# A nanobody against the helices and loops of S100-A11

A lone phenylalanine stood out among the helices and short loops that made up this site on chicken Protein S100-A11. A nanobody was varied against this target one change at a time, and each mutant was compared with the best design so far, called the template. All structures and binding outcomes were computed by a model, and none was measured.

Target sequence: MSKVSPTETERCIESLLAVFQRYAGREGDNLKLSKKEFRTFMNTELASFTKNQKDPAVVDRMMKRLDINSDGQLDFQEFLNLIGGIAVACHDALLVQPPHP

Starting nanobody: QVQLQESGGGLVQPGGSLRLSCAASGFDSDFYQISWVRQAPEKGLEWVSTILPLLGNKYYKDSVKGRFTVSRDNAKNTLYLQMNSLKPEDAAQYYCARVQHGRRPYYSNAYDLRGQGTQVTVSS

Computed backbone of the complex, before any changes:
Amino acid sequence: MSKVSPTETERCIESLLAVFQRYAGREGDNLKLSKKEFRTFMNTELASFTKNQKDPAVVDRMMKRLDINSDGQLDFQEFLNLIGGIAVACHDALLVQPPHP
Amino acid sequence: QVQLQESGGGLVQPGGSLRLSCAASGFDSDFYQISWVRQAPEKGLEWVSTILPLLGNKYYKDSVKGRFTVSRDNAKNTLYLQMNSLKPEDAAQYYCARVQHGRRPYYSNAYDLRGQGTQVTVSS
Repeated sequence: MSKVSPTETERCIESLLAVFQRYAGREGDNLKLSKKEFRTFMNTELASFTKNQKDPAVVDRMMKRLDINSDGQLDFQEFLNLIGGIAVACHDALLVQPPHP
Repeated sequence: QVQLQESGGGLVQPGGSLRLSCAASGFDSDFYQISWVRQAPEKGLEWVSTILPLLGNKYYKDSVKGRFTVSRDNAKNTLYLQMNSLKPEDAAQYYCARVQHGRRPYYSNAYDLRGQGTQVTVSS
């Protein structure tokens, strides 16, 4: 374990855990993101996505769609579902671009 | 039952406007790439516009940029295509189509769901 550096994928997973933990619990429950914590995360860590949006309610809409139990918070599994959806959207954006000659 | 249903087509004069609707049922359209495509007589399907899942980034064919706007109303699970400054070359049967994940939206083999379409006619 200490002799082998983490793979790139392992680093990505560790980074997601660290980011979640950095934003979660600022307003109480450190196992979940509140709406305010989620908005801060989106505007800080995913700023390139949010700054290109013309819809000011996009973050609120995402929160409502991902908050399965309607408690106004996202657990880590819901957070990962968001990250997965965003990764898919990034991939789709590359595919909309015409292939250059 | 999973479906898309287009509406709002009609006859307009050149320079006029129409708003097309695409009602989705049986799935949450916010999690899918949805495209507007059109077919004029003697032509294949032509990609017009797409809206990406979740954050809703929008892309348009060059010939419609500035005239057409795609949007999504998640409360109604409905997409819209606002078409302004319509030209005779915009006349076509318009469809909304769900794009399979990982596919380019330009070709019909990318779509796994499409409605019956709605006709847009532009008369001089």

Numbering ran sequentially along each chain, without an antibody scheme.

## The three binding loops

According to the model, Q to L at position 33, in the binder's CDR1, likely diminished binding. The change replaced a polar amide with a hydrocarbon of similar size. Neither the starting design nor this mutant could be placed reliably on the target, so no contact explained the loss.

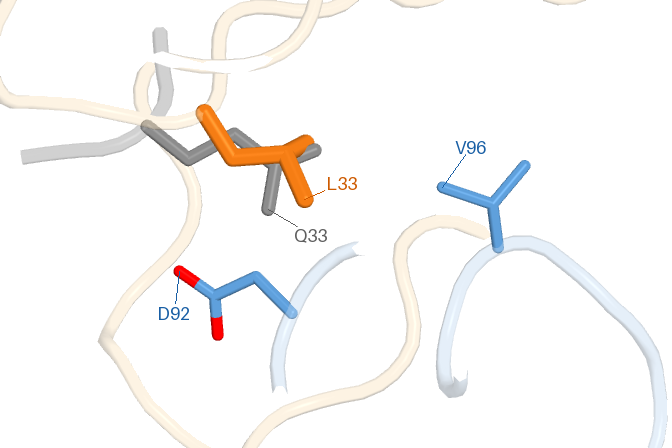
Q to L at position 33, with the old side chain in gray, the new one in orange and target D92 and V96 in blue. Dashes in these pictures mark polar contacts in a single prediction; the description keeps to bonds found in a majority of the models.

As for N to P at position 57, in CDR2, the binder ended up with worse predicted binding. Proline removed a backbone hydrogen-bond donor and may have constrained the loop, but the binding geometry stayed uncertain.

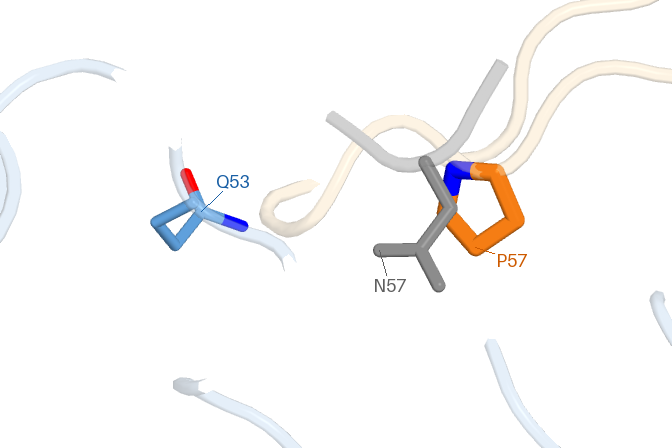
N to P at position 57, shown with target Q53.

The mutant with N to Q at position 57 showed essentially unchanged binding in the model. Glutamine kept the amide and extended it by one carbon, without settling the binder's placement.

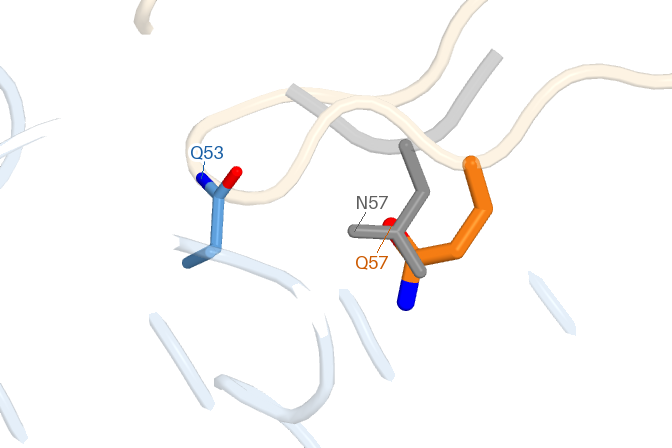
N to Q at position 57, shown with target Q53.

For N to S at position 57, the predicted call was reduced binding. Serine offered a short hydroxyl in place of the amide, though no dependable structure showed why that mattered.

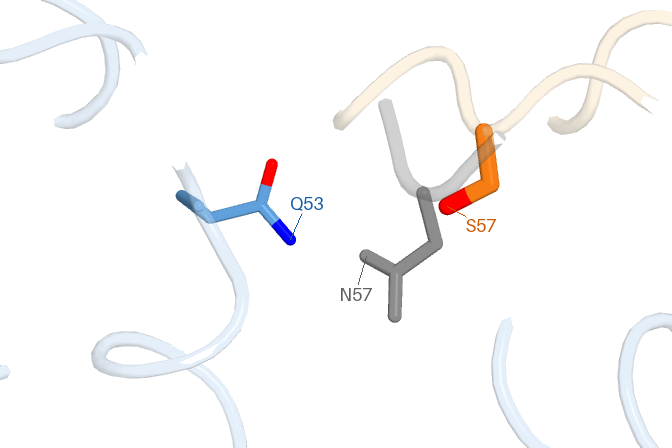
N to S at position 57, shown with target Q53.

The mutant with Y to L at position 106, in CDR3, was predicted to bind slightly less strongly. It gave up an aromatic ring and a hydroxyl, whose partners could not be assigned.

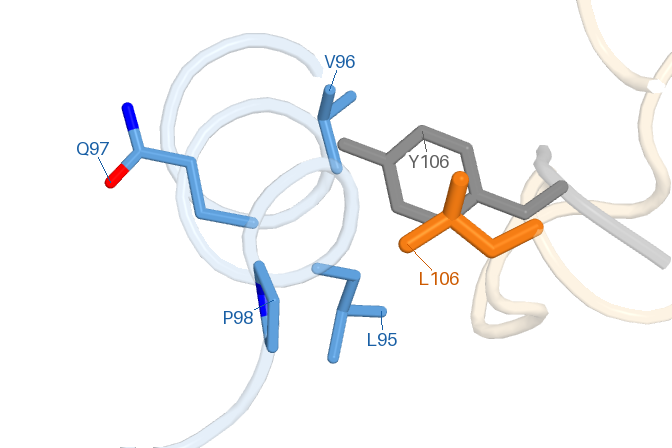
Y to L at position 106, with target L95, V96, Q97 and P98.

By the model's account, R to L at position 103, also in CDR3, likely weakened binding. A positive charge gave way to a nonpolar side chain, again with no trustworthy contacts to interpret.

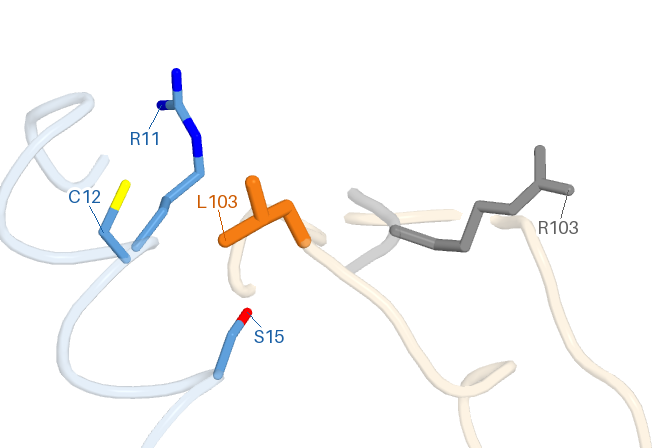
R to L at position 103, with the old binder laid onto the new pose and target R11, C12 and S15 drawn.

With D to Y at position 30, in CDR1, the binder was expected to bind about as well as before. Trading a small acid for a large ring left its orientation unresolved, and the starting design remained the template.

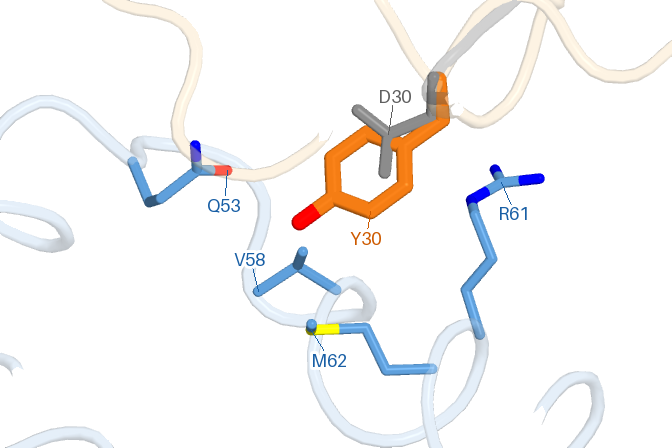
D to Y at position 30, with the old binder laid onto the new pose and target Q53, V58, R61 and M62 drawn.

## CDR2 and the target loop around Q53

The mutant with P to V at position 53 showed better predicted binding and became the template. The nanobody now took up a definite position, yet its V53 only grazed target Q53. So little contact hardly explained the gain. Removing the proline ring may instead have let CDR2 present its neighboring leucines, L54 and L55, to the target.

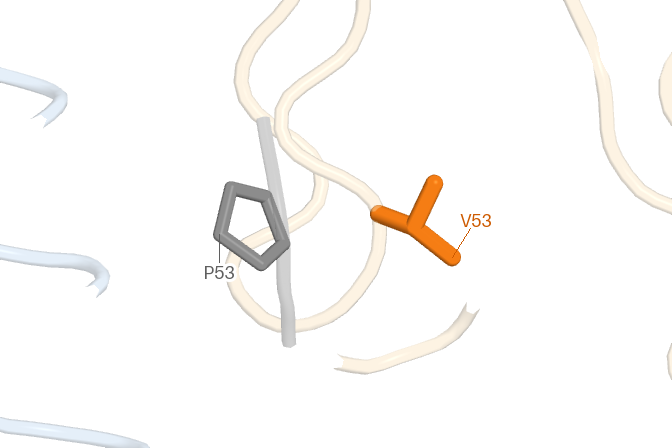
P to V at position 53, with the old binder laid onto the new pose and no target residue near enough to draw.

For L to F at position 55, the prediction was no real change in binding. Leucine had rested against target F49 and A89. Phenylalanine kept both, reached C90 and formed a hydrogen bond between its backbone and that of target Q53. Elsewhere, binder F31 met target M62 and L82, and binder Q33 bonded to the backbone of target D92. These additions brought no clear benefit, suggesting that leucine already served this nonpolar patch adequately, and L55 stayed.

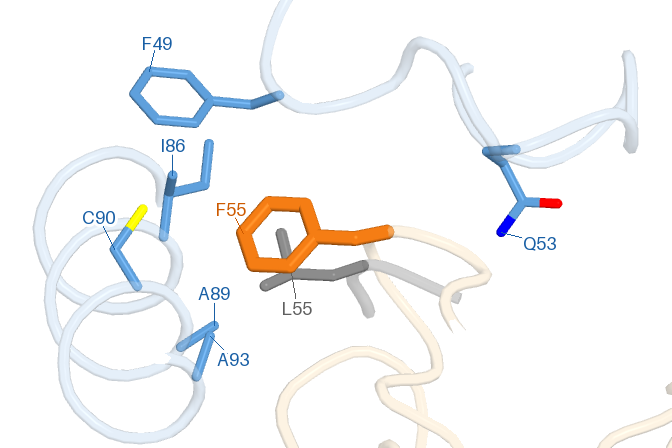
L to F at position 55, with target F49, Q53, I86, A89, C90 and A93.

On this template, the mutant with N to P at position 57 probably bound less strongly, by the model's estimate. The asparagine had held no consistent target contact, yet with proline the binder lost its defined placement. Proline had now fared worse in two backgrounds, which pointed to an effect on loop shape.

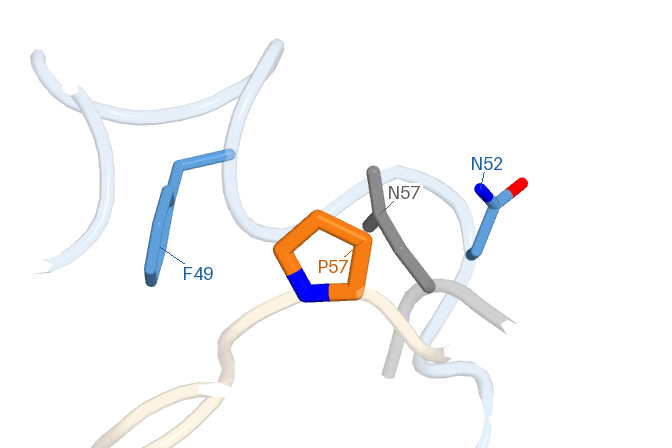
N to P at position 57, with target F49 and N52.

The model indicated that N to D at position 57 likely had no effect on binding. The acid, like the amide, found no lasting partner, but the binder shifted. Its G26 backbone bonded to target R65, and its F31 met target M62 and L82. In exchange, binder D28 lost its salt bridge to target R65, binder Q33 left target D92, and binder L54 left target M62. The gains and losses apparently balanced, and N57 was retained.

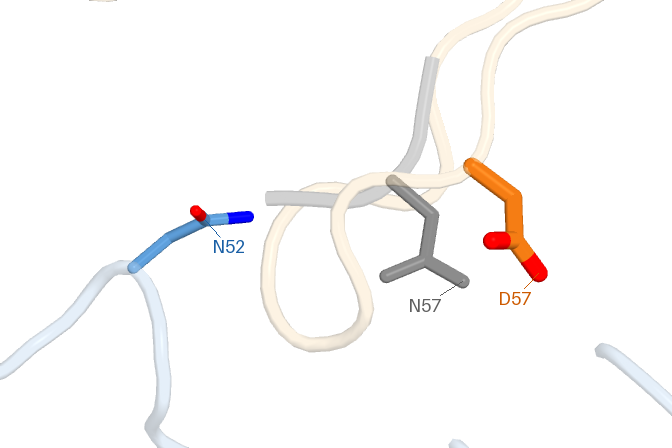
N to D at position 57, shown with target N52.

As for V to A at position 53, modelled binding ended up about where it had been. Alanine brushed target A89 as lightly as valine had brushed target Q53. Binder W47, L52 and L54 gained contact with target V96, A89 and G85, respectively, while CDR1 lost packing against target R65, G85 and D92. The tie fitted the idea that the absence of proline mattered more than valine's bulk. The template kept V53.

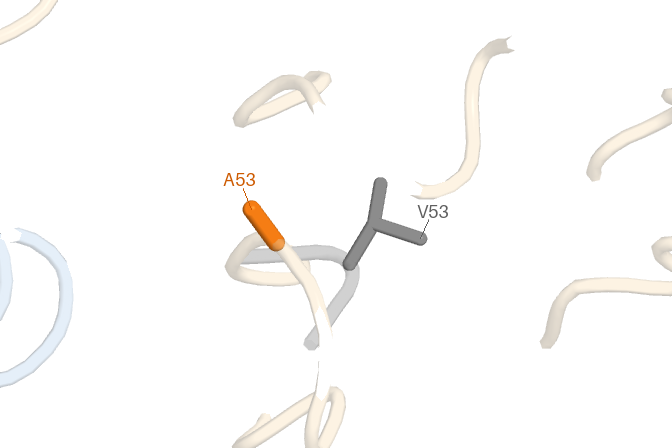
V to A at position 53, with no target residue near enough to draw.

## Around the target helix bearing G85 and D92

The mutant with F to Q at position 31, in CDR1, showed far poorer predicted binding. The binder's ring had lain against target G85, where the lack of a side chain left room to approach the helix closely. With glutamine, the model no longer found a reliable arrangement. A flexible polar amide was presumably a poor substitute for that flat nonpolar cover.

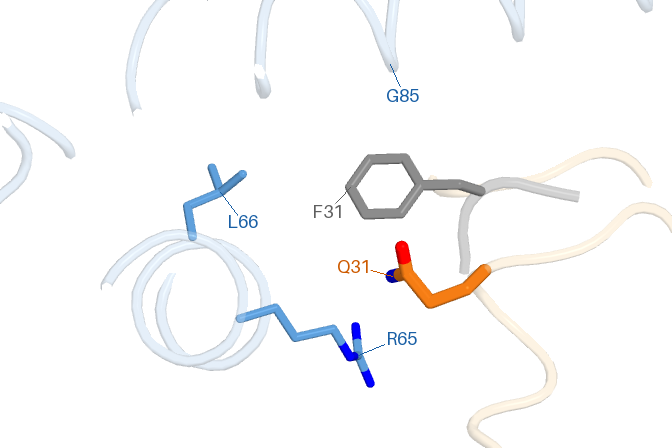
F to Q at position 31, with target R65, L66 and G85.

For Q to E at position 33, the computed verdict was reduced binding. Glutamine had leaned on target D92, whereas the glutamate mutant had no dependable placement. The two side chains were nearly the same shape, so repulsion between negative charges was a plausible cause.

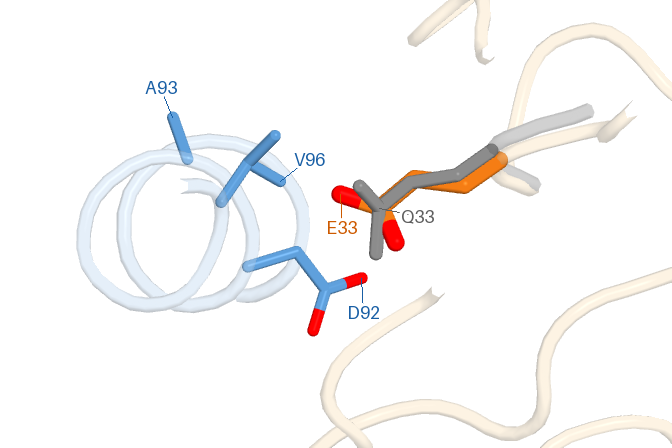
Q to E at position 33, with target D92, A93 and V96.

The mutant with G to S at position 56, in CDR2, was predicted to bind about as strongly as the template. Both residues merely skimmed target Q53. New contacts from binder L52 to target A89 and from binder L55 to target C90 made no evident difference.

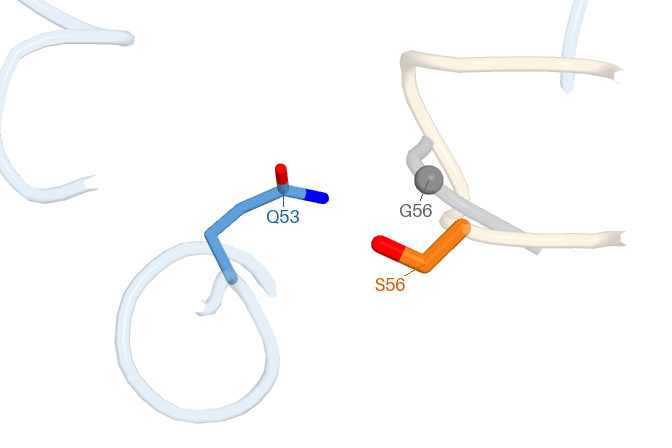
G to S at position 56, shown with target Q53.

Judging from the model, G to N at position 102, in CDR3, likely left binding unchanged. The backbone hydrogen bond to target D92 persisted, and the new amide bonded to target H91. Binder G56 also gained a backbone bond to target Q53, while binder K58 came against the like-charged target K54. That repulsion, or the cost of stripping water from polar groups, may have offset the new bonds. The template still carried V53 as its only change.

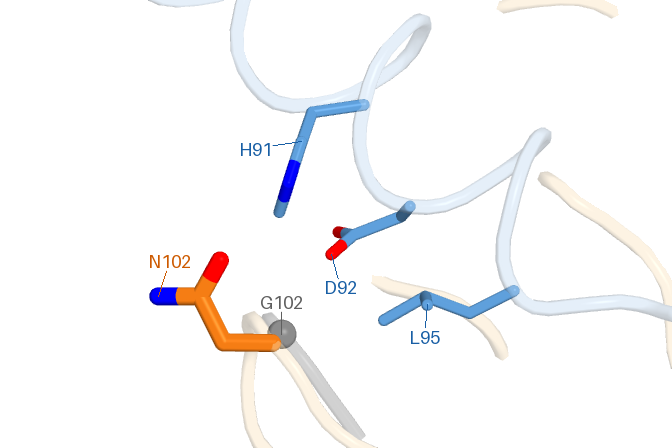
G to N at position 102, with target H91, D92 and L95.

## The nonpolar surface from target M62 to V96

With L to W at position 54, in CDR2, the binder ended up binding better in the model, and this mutant became the template. Leucine had touched target F49, M62, I86 and A89, with a backbone hydrogen bond to target Q53. Tryptophan kept M62 and I86 and exchanged the rest for packing against target M42 and T50 and a hydrogen bond to the backbone of target F49. Binder L55 moved from target A89 to C90, and framework residue N74 met target V58. The larger indole probably filled the space between the helices more completely while supplying a donor that leucine lacked.

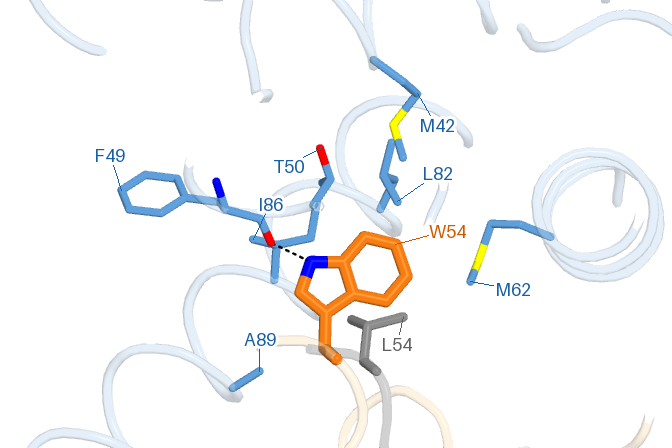
L to W at position 54, with target M42, F49, T50, M62, L82, I86 and A89.

The mutant with Q to L at position 33, now alongside V53 and W54, showed far better predicted binding and was kept. Glutamine had contacted target D92 alone, whereas leucine spanned D92 and V96, a helical turn apart. The binder shifted, bringing its F31 to target V88 and its V53 to target V58. Its L52 moved from target A93 and V96 to A89, and its W54 left target M42. The same change had fared worse in the starting design, so leucine's nonpolar reach toward V96 seemingly paid off only once the altered CDR2 held the binder in place.

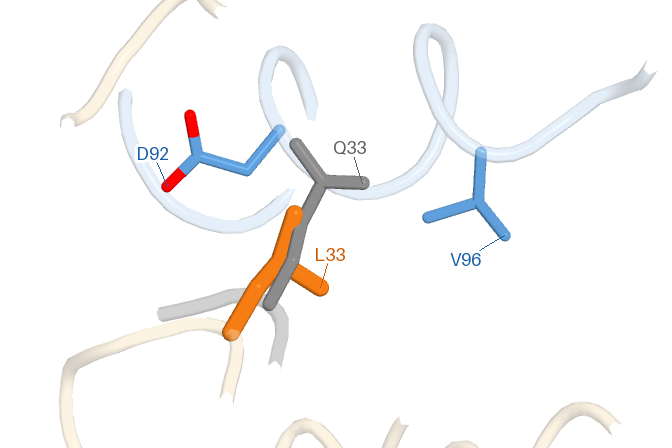
Q to L at position 33, shown with target D92 and V96.

## The interface as a whole

The best design combined Q to L at position 33, P to V at position 53 and L to W at position 54. It was predicted to bind far better than the start, with moderate confidence in the modelled interface.

Final nanobody: QVQLQESGGGLVQPGGSLRLSCAASGFDSDFYLISWVRQAPEKGLEWVSTILVWLGNKYYKDSVKGRFTVSRDNAKNTLYLQMNSLKPEDAAQYYCARVQHGRRPYYSNAYDLRGQGTQVTVSS

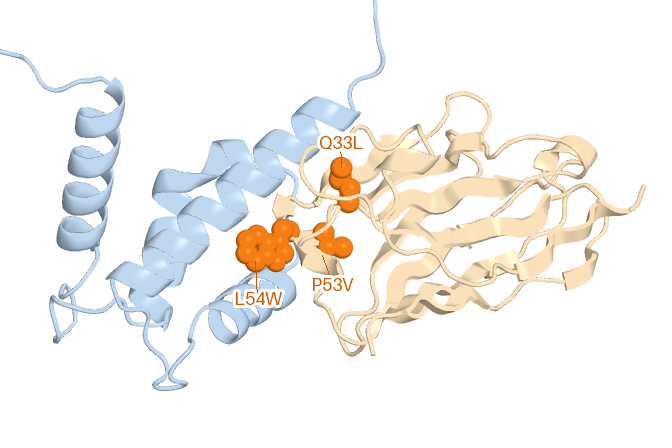
The whole final complex, with the target in pale blue, the binder in pale orange and the side chains that differ from the start as orange spheres.

The predictions favored a nonpolar core built from CDR1 and CDR2. An aromatic ring at binder position 31 covered target R65, G85 and V88, and tryptophan at 54 lay against target M62, G85 and I86. Leucine at 55 met target A89 and C90, and phenylalanine had served equally well there. Position 53 accepted valine or alanine, and leucine at 33 was favored once V53 and W54 were present.

Around this core, binder D28 and D30 formed salt bridges with target R65 and R61, binder H101 and G102 hydrogen-bonded to target D92, and binder R104 to Y106 lay along target L95 to P98. Most of these surrounding contacts went untested individually.

The predictions disfavored proline at 53 or 57, serine at 57, a polar amide at 31 and an acid at 33 facing target D92. In the starting background they also disfavored leucine at 103 and, slightly, at 106. Extra contacts alone often achieved nothing. What the model favored was a proline-free CDR2, with aromatic and aliphatic side chains fitted closely to the target's helices.